Designing a nanobody against an acyl carrier protein

The target was an acyl carrier protein from Erysipelotrichaceae.

Target sequence: MIKFWQGESLMNYLEVLDQLVREYAPDHHNLTPETTFEELGMDGIDLVDFMLKVEEKFDIVVPDSKMLDLHSIQDVLDMISESTGQEEKY

Starting nanobody, numbered sequentially along the chain: QVQLQESGGGLVQAGGSLRLSCAASAAGFSIRFMGWYRQAPGKERAAAAAAGDGGVAVAADSVKGRFTISRDNAKNTVYLQMNSLKPEDTAVYYCAAVLRRGPRVWYWGQGTQVTVSS

Backbone model:
């Protein structure tokens, strides 16, 4: 049984986030988990707008209390993992 | 679905103030975010401010300190207090809302014109 063929979707999260971020930072370099929203030039309303698109793309709901606590792409990856139950990616 | 009705736009001199209101009709649905987008002549629509139903309020850097968003959850109404207005704030201001459940898209009002003369 090859259950790990779906593991590629976990590695593709960065590629999806890279595409979504382009609307707000069209000239950014390769997105990494360490990339911060401040480095991308995104203010608080950009972040909210971006996260609503992330919610739609990954079919998740992010608590309002956590939306403004997100500082980096790693924080977004962690949120997606928690919401989808994909805790085993590491 | 969601229906949005804006009011409060108009003509104002630079340095003046306006207060925009937007009432949302979303029977049976909770509204997660309500906010204001604006579109200046020749430019794309850009976010100005938004408020969540849990007390979160955000504003674009360009209006921070001058615009204050507030929200009355009981009335599904959002207000934008605009102070120290500048000619570059001239735009059509659109009310927008996102539902807590259902599509993760913004619903839009018809827009209200704000004109700031020098």
């Amino acid at each position: 049984m090859i259950k790990f063929w779906q593991g590629e979707s976990l590695m593709n999260y960065l590629e999806v986030l890279d595409q979504l971020v382009r609307e707000y930072a069209p000239d950014h370099h390769n997105l990494t988990p360490e990339t911060t929203f401040e480095e991308l030039g995104m203010d608080g309303i950009d972040l909210v707008d971006f996260m609503l698109k992330v919610e739609e793309k990954f079919d998740i709901v992010v608590p309002d209390s956590k939306m403004l606590d997100l500082h980096s792409i790693q924080d977004v990856l962690d949120m997606i993992s928690e919401s989808t139950g994909q805790e085993e990616k590491y | 679905q969601v229906q949005l009705q804006e009011s409060g736009g108009g003509l104002v001199q630079a340095g003046g103030s306006l207060r925009l209101s937007c009432a949302a009709s979303a029977a049976g649905f909770s509204i997660r975010f309500m906010g204001w987008y604006r579109q200046a002549p020749g430019k794309e629509r850009a976010a100005a401010a938004a408020a969540g139903d849990g007390g979160v309020a955000v504003a674009a850097d360009s209006v921070k300190g001058r615009f204050t968003i507030s929200r009355d959850n009981a009335k599904n109404t959002v207000y934008l207090q605009m102070n120290s207005l500048k000619p570059e704030d001239t735009a059509v201001y659109y009310c927008a809302a996102v539902l807590r459940r259902g599509p993760r898209v913004w619903y839009w009002g018809q827009g209200t014109q704000v004109t700031v003369s020098s």

All structures and effects on binding were computed, and none was measured.

Trial 1 applied R32H/F33S/V58W/V98Y to the starting nanobody, changing two residues in CDR1 and one each in CDR2 and CDR3. The starting design could not be placed reliably on the target, so the old residues had no known partners. Predicted binding was weaker. The variant's placement was also uncertain, leaving no contacts to explain the decline.

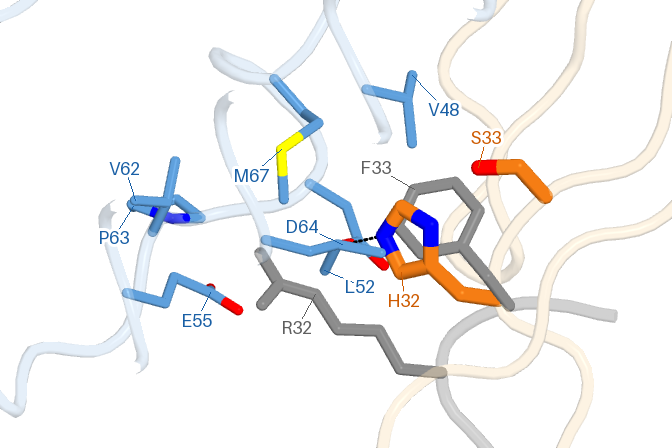
R32H/F33S near target V48, L52, E55 and D64, with old side chains in gray, new ones in orange and target residues in blue. These views use one predicted model apiece and draw its polar contacts as dashes; only those that persist from model to model count as bonds in the text.

Trial 2 made the single CDR2 change A50I, at an alanine that likewise had no established contacts. Predicted affinity rose, and this design became the parent sequence. The complex now had a well-defined arrangement, with I50 resting against target I45 and V48. The larger, branched side chain probably reached a hydrophobic patch that alanine's methyl group could not cover.

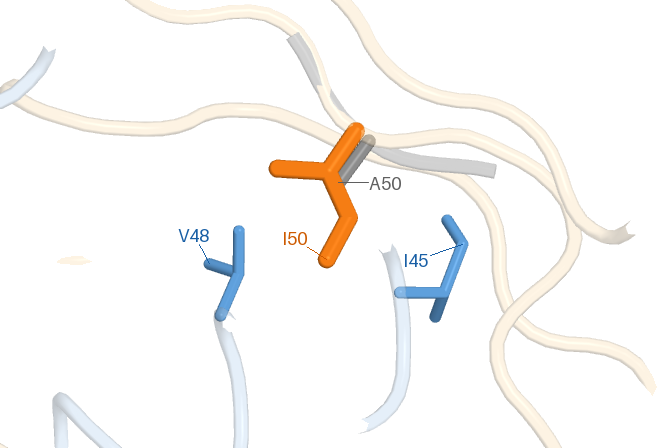
A50I beside target I45 and V48.

Trial 3 combined F33G/V58I/A59M/R104N. In the parent sequence, F33 lay against target V48, L52, D64 and M67, V58 met target G44, I45 and L68, and A59 grazed target I45. R104, in CDR3, ran along target E55 and E56, formed a salt bridge with D59 and hydrogen-bonded to the backbone of I60. The variant scored far below the parent sequence and lost its defined position. Removing both an aromatic ring and a positive charge was a plausible cause, although no single change could be blamed.

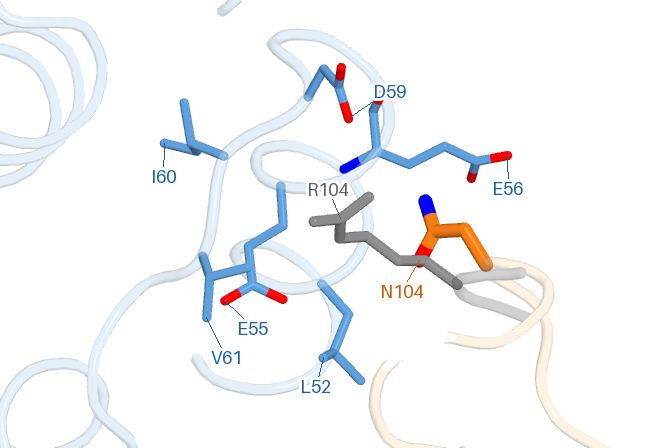
R104N laid onto the earlier design's pose, near target E55, E56, D59 and I60.

Trial 4 tested R32V alone. This CDR1 arginine formed salt bridges with target E55 and D64 and donated a hydrogen bond to the target backbone at V62. With valine, predicted affinity fell, and no dependable complex emerged. A short hydrocarbon side chain can make none of these polar interactions, which likely accounted for the loss.

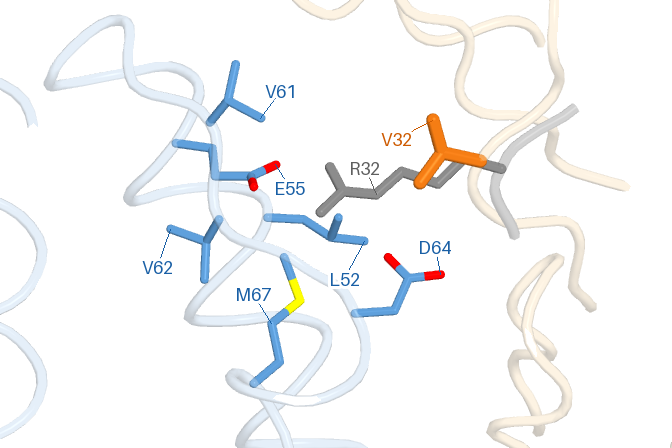
R32V near target E55, V62 and D64.

Trial 5 introduced R104I, replacing the arginine that contacted target E55, E56, D59 and I60. Predicted binding was about the same, and the parent sequence was kept. I104 settled against target L52 and K53, while binder R32 gained contact with target L52 and M67, and binder V56 with target D64. The new packing may have compensated for the missing salt bridge.

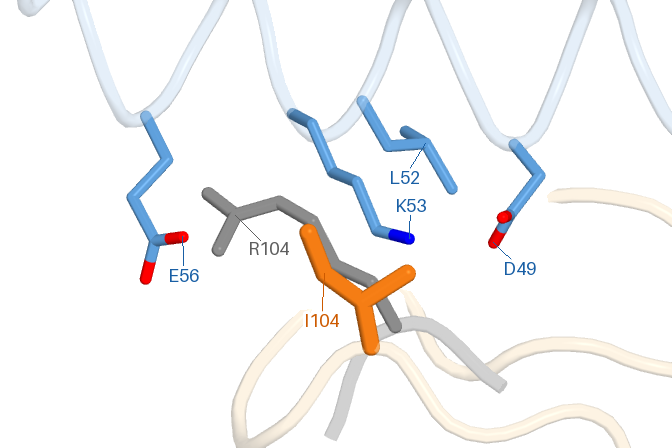
R104I with the old binder laid onto the new pose, near target L52, K53 and E56.

In trial 6, I50D put aspartate in place of the isoleucine that covered target I45 and V48. Predicted affinity decreased sharply, and the nanobody could no longer be positioned with confidence. Burying a carboxylate against hydrophobic side chains is costly, and the nearby target D49 may have added repulsion.

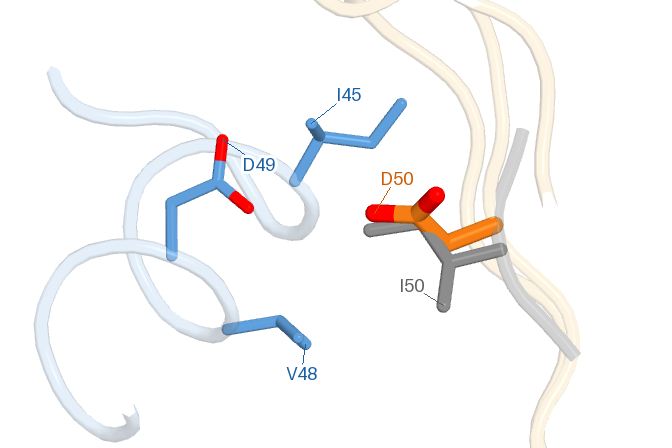
I50D near target I45, V48 and D49.

Trial 7 made V58F in CDR2, where valine touched target G44, I45 and L68. The variant was predicted to bind worse. F58 still reached target G44 and L68 but no longer met I45, although binder V56 gained a contact with target D64. The ring apparently fitted this part of the patch less well than the compact valine, despite being more hydrophobic.

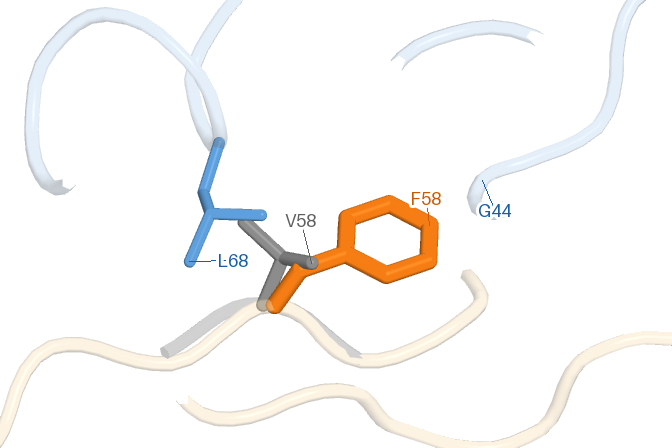
V58F with the old binder laid onto the new pose, beside target G44 and L68.

Trial 8 examined V98I, at a CDR3 residue that only brushed target L52. The design scored level with the parent sequence and was not carried forward. I98 made no persistent contact with the target, suggesting that an extra carbon at this peripheral position had little to offer.

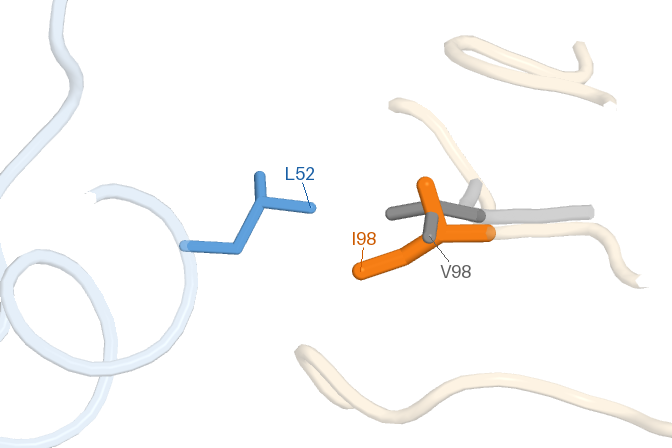
V98I near target L52.

Trial 9 returned to the arginine that linked target E55, D64 and the V62 backbone, this time with R32Y. Predicted binding was weaker. Tyrosine hydrogen-bonded to target E55 and the V62 backbone and lay against L52 and M67, but it could form neither salt bridge. Binder R104 also lost its salt bridge to target D59. Together with R32V, this suggested that the site favored a positive charge, for which hydrogen bonds and packing were an incomplete substitute.

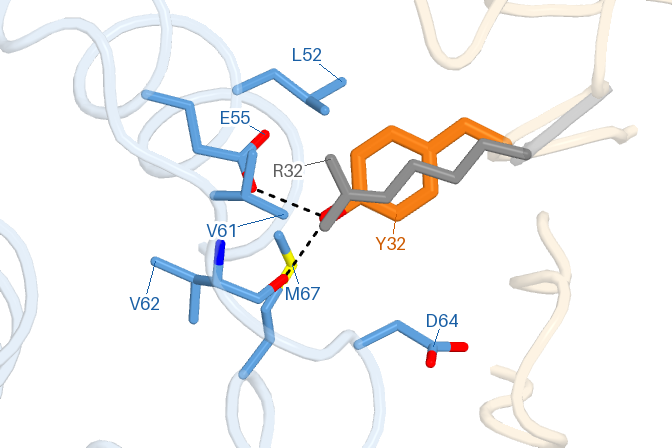
R32Y among target L52, E55, V62, D64 and M67.

Trial 10 changed CDR1 by F33P, removing the ring that contacted target V48, L52, D64 and M67. Predicted affinity fell steeply, and the model gave no trustworthy placement. Proline probably could not span this largely hydrophobic surface, and its restricted backbone may also have disturbed the neighboring R32.

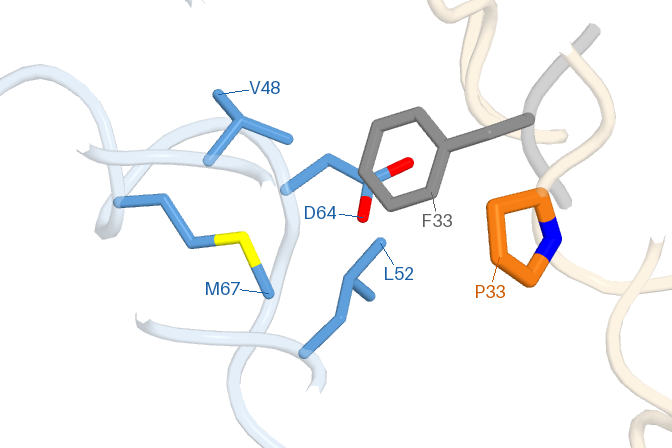
F33P near target V48, L52, D64 and M67.

Trial 11 made W106K in CDR3. The tryptophan hydrogen-bonded to target D49 and leaned against target L52. This variant was predicted to bind much better and became the parent sequence. K106 formed a salt bridge with target D49, and the framework residues Y37 and A47 also came into contact with that aspartate. Binder V58 traded target G44 for V48, while binder F33 lost target V48 and binder V56 lost target L68. Pairing the aspartate with an opposite charge, along with this repacking, seemed to be worth more than the tryptophan's bulk.

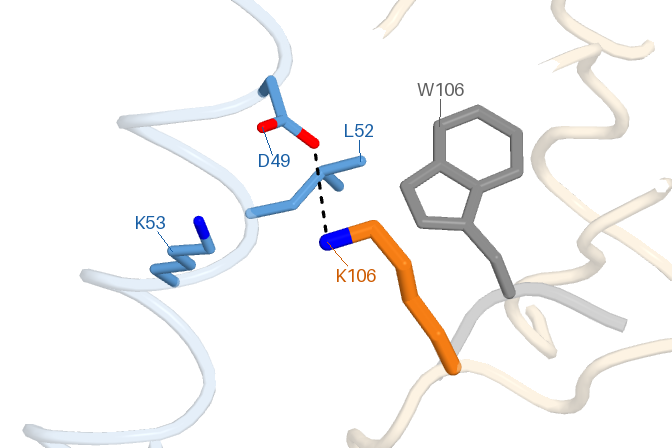
W106K near target D49, L52 and K53.

Trial 12 combined G54E/R101G/G102R/V105T, the first in CDR2 and the others in CDR3. G54, R101 and G102 had no lasting contact with the target, and V105 only skimmed target E56. Predicted affinity increased, and all four changes entered the parent sequence. R102 formed salt bridges with target D59 and E87, and T105 hydrogen-bonded to target E56. G101 made no contact, while E54 sat close to the like-charged target D64. Binder I50 also gained contact with target D49, and binder V56 with target D64. Moving an arginine to within reach of acidic residues and adding a hydroxyl were plausible benefits, but the changes were not tested separately.

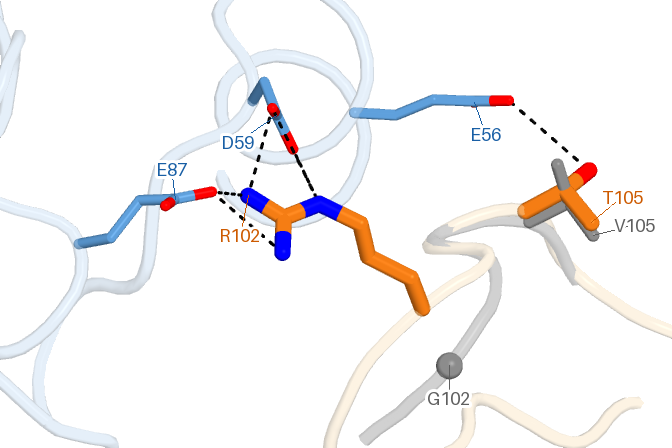
G102R and V105T with target E56, D59 and E87.

Trial 13 applied E54W to the glutamate lying near target D64. Predicted binding was essentially unchanged, so the parent sequence stayed. W54 rested against target D64, but binder F33 and V56 lost their contacts with it, and F33 regained target V48. Either the like charges had cost little, or the rearrangement cancelled the benefit of removing one.

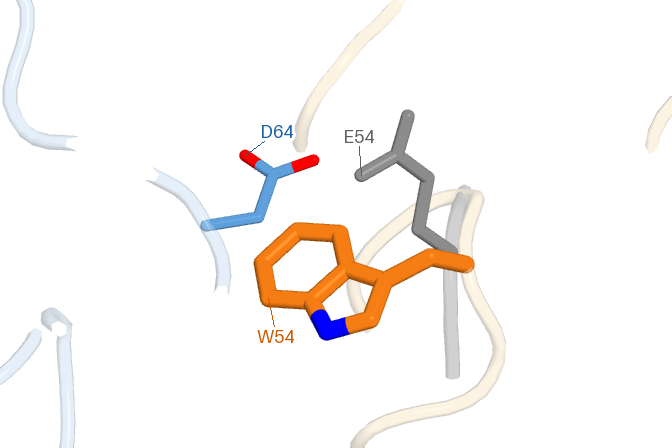
E54W beside target D64.

Trial 14 introduced R32V/I50W/E54N/T105Q. R32 had bridged target E55 and D64, I50 had covered target I45, V48 and D49, E54 had been near target D64, and T105 had hydrogen-bonded to target E56. Predicted binding was far weaker, with no reliable arrangement of the two proteins. R32V had already been unfavorable alone, and tryptophan may have crowded position 50, but the separate contributions were unknown.

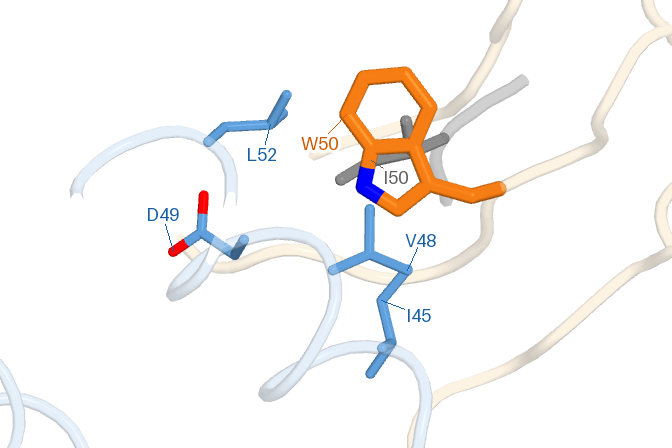
I50W near target I45, V48, D49 and L52.

Trial 15 made F33R/V58A/R104P/T105G. In the parent sequence, F33 contacted target L52, D64 and M67, and V58 contacted target I45, V48 and L68. R104 lay along target E56 and paired with D59, while T105 bonded to target E56. The variant scored well below the parent sequence and could not be docked with confidence. Hydrophobic packing and polar interactions were altered together, so the loss could have had several sources.

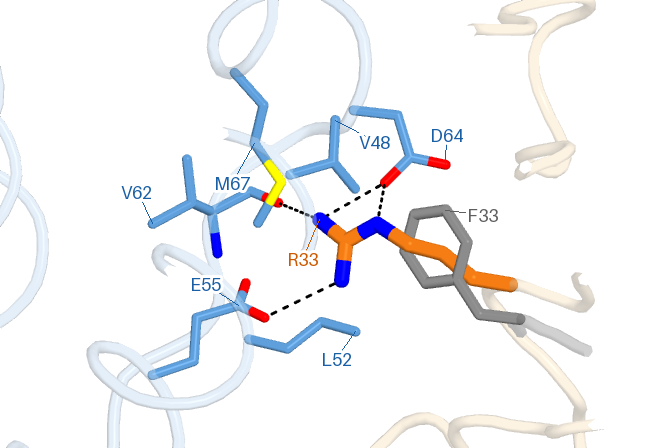
F33R near target V48, L52, E55, D64 and M67.

Trial 16 isolated F33R, replacing only the ring that met target L52, D64 and M67. Predicted affinity decreased greatly, and the placement again became uncertain. This change was therefore sufficient for a large loss, even with acidic target residues nearby. As with F33P, the likely reason was the removal of a broad nonpolar surface from target L52 and M67.

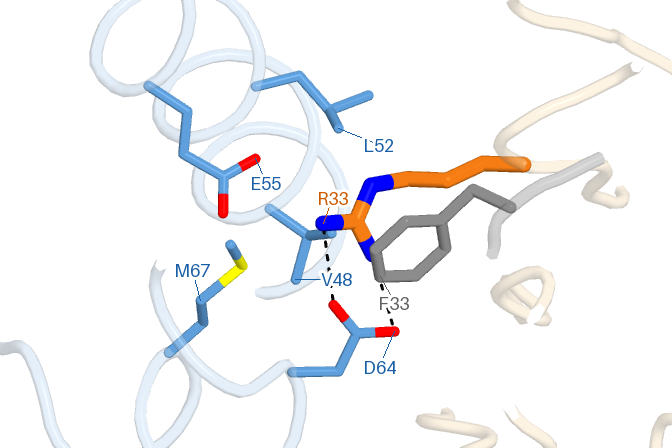
F33R alone, near target L52, D64 and M67.

Trial 17 tested E54P at the CDR2 glutamate close to target D64. The design was predicted to bind worse. P54 made only glancing contact with target D64, binder D53 was no longer close to that aspartate, and binder R100 lost its salt bridge to it. Since tryptophan had been tolerated here, losing glutamate was unlikely to be the problem. Proline more probably reshaped the loop and disturbed its surroundings.

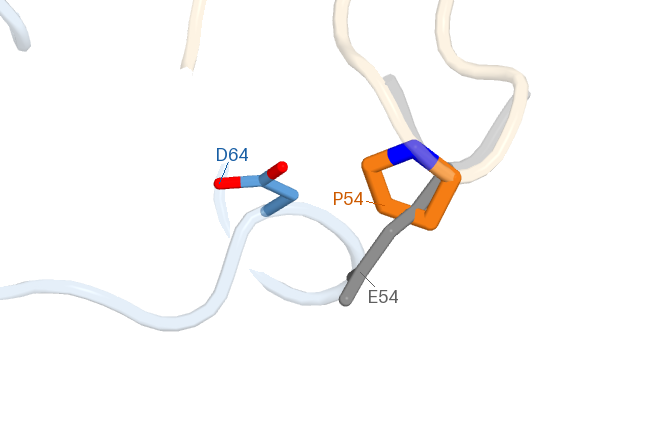
E54P beside target D64.

Trial 18 made R104N by itself, at the arginine that lay along target E56 and formed a salt bridge with D59. Predicted affinity fell substantially. N104 still touched target E56 and hydrogen-bonded to D59, and binder P103 gained contact with target V61. However, the R102 salt bridge to target D59, the T105 hydrogen bond to target E56 and the I50 contact with target D49 all disappeared. Isoleucine had been tolerated at 104 in an earlier parent sequence, so charge alone might not explain the result. Asparagine perhaps offered neither the charge nor enough nonpolar surface to hold CDR3 in place.

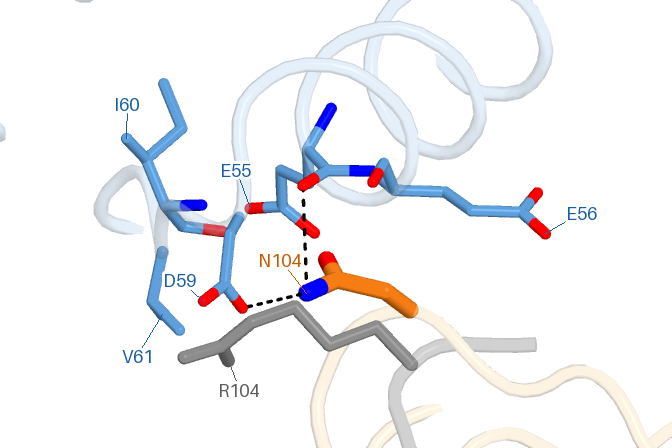
R104N near target E55, E56, D59 and I60.

Trial 19 combined I50A/V58A/R104G/K106W, restoring the starting residues at 50 and 106. I50 and V58 had together covered target I45, V48, D49 and L68, while R104 and K106 had paired with target D59 and D49, respectively. Predicted binding was much weaker. A50 scarcely reached target I45, A58 met G44 and I45, G104 grazed E56, and W106 lay against L52. Binder R102 lost its salt bridge to target D59 and T105 its hydrogen bond to target E56, although binder F33 and V56 regained target V48 and L68. Thinner packing and fewer salt bridges probably both contributed, in keeping with the earlier single changes at 50 and 106.

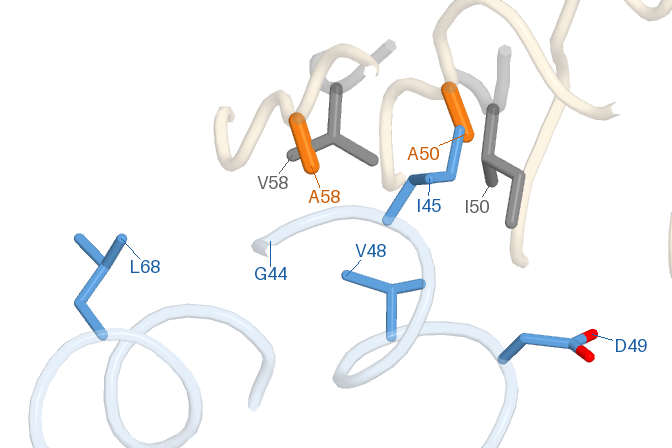
V58A and I50A near target G44, I45, V48, D49 and L68.

The best design was the one from trial 12, carrying A50I/G54E/R101G/G102R/V105T/W106K. It had a confidently modelled interface and was predicted to bind far better than the starting nanobody.

Final sequence: QVQLQESGGGLVQAGGSLRLSCAASAAGFSIRFMGWYRQAPGKERAAAAIAGDEGVAVAADSVKGRFTISRDNAKNTVYLQMNSLKPEDTAVYYCAAVLRGRPRTKYWGQGTQVTVSS

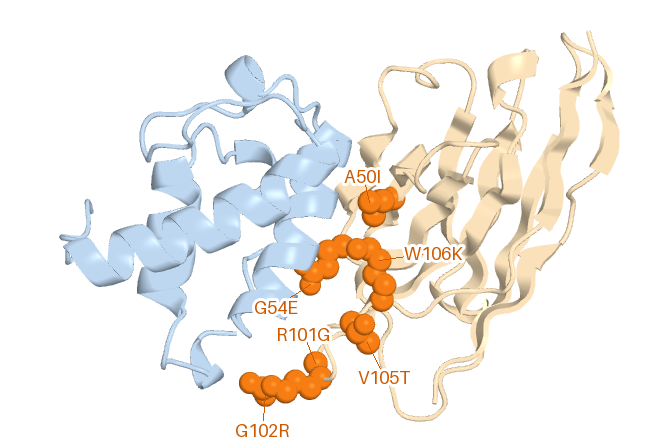
The whole final complex, with the target in pale blue, the binder in pale orange and side chains that differ from the start as orange spheres.

The predictions favored a binder that covered the target's hydrophobic patch and met the surrounding acidic residues with positive charges. On the patch, the preferred residues were an aromatic F33 against target L52 and M67, a branched I50 against target I45 and V48, and a compact V58 against target I45, V48 and L68. Around it, R32 paired with target E55 and D64, and K106 with target D49. R100 added a salt bridge to target D64, R102 and R104 engaged target D59, and the T105 hydroxyl bonded to target E56, although the roles of R100, R102 and T105 were not isolated.

The predictions argued against charged residues on the hydrophobic patch, as in F33R and I50D, and against a neutral residue at 32, a bulky ring at 58, asparagine at 104, or proline at 33 or 54. Positive charge was favored where it could reach a carboxylate without displacing hydrophobic packing.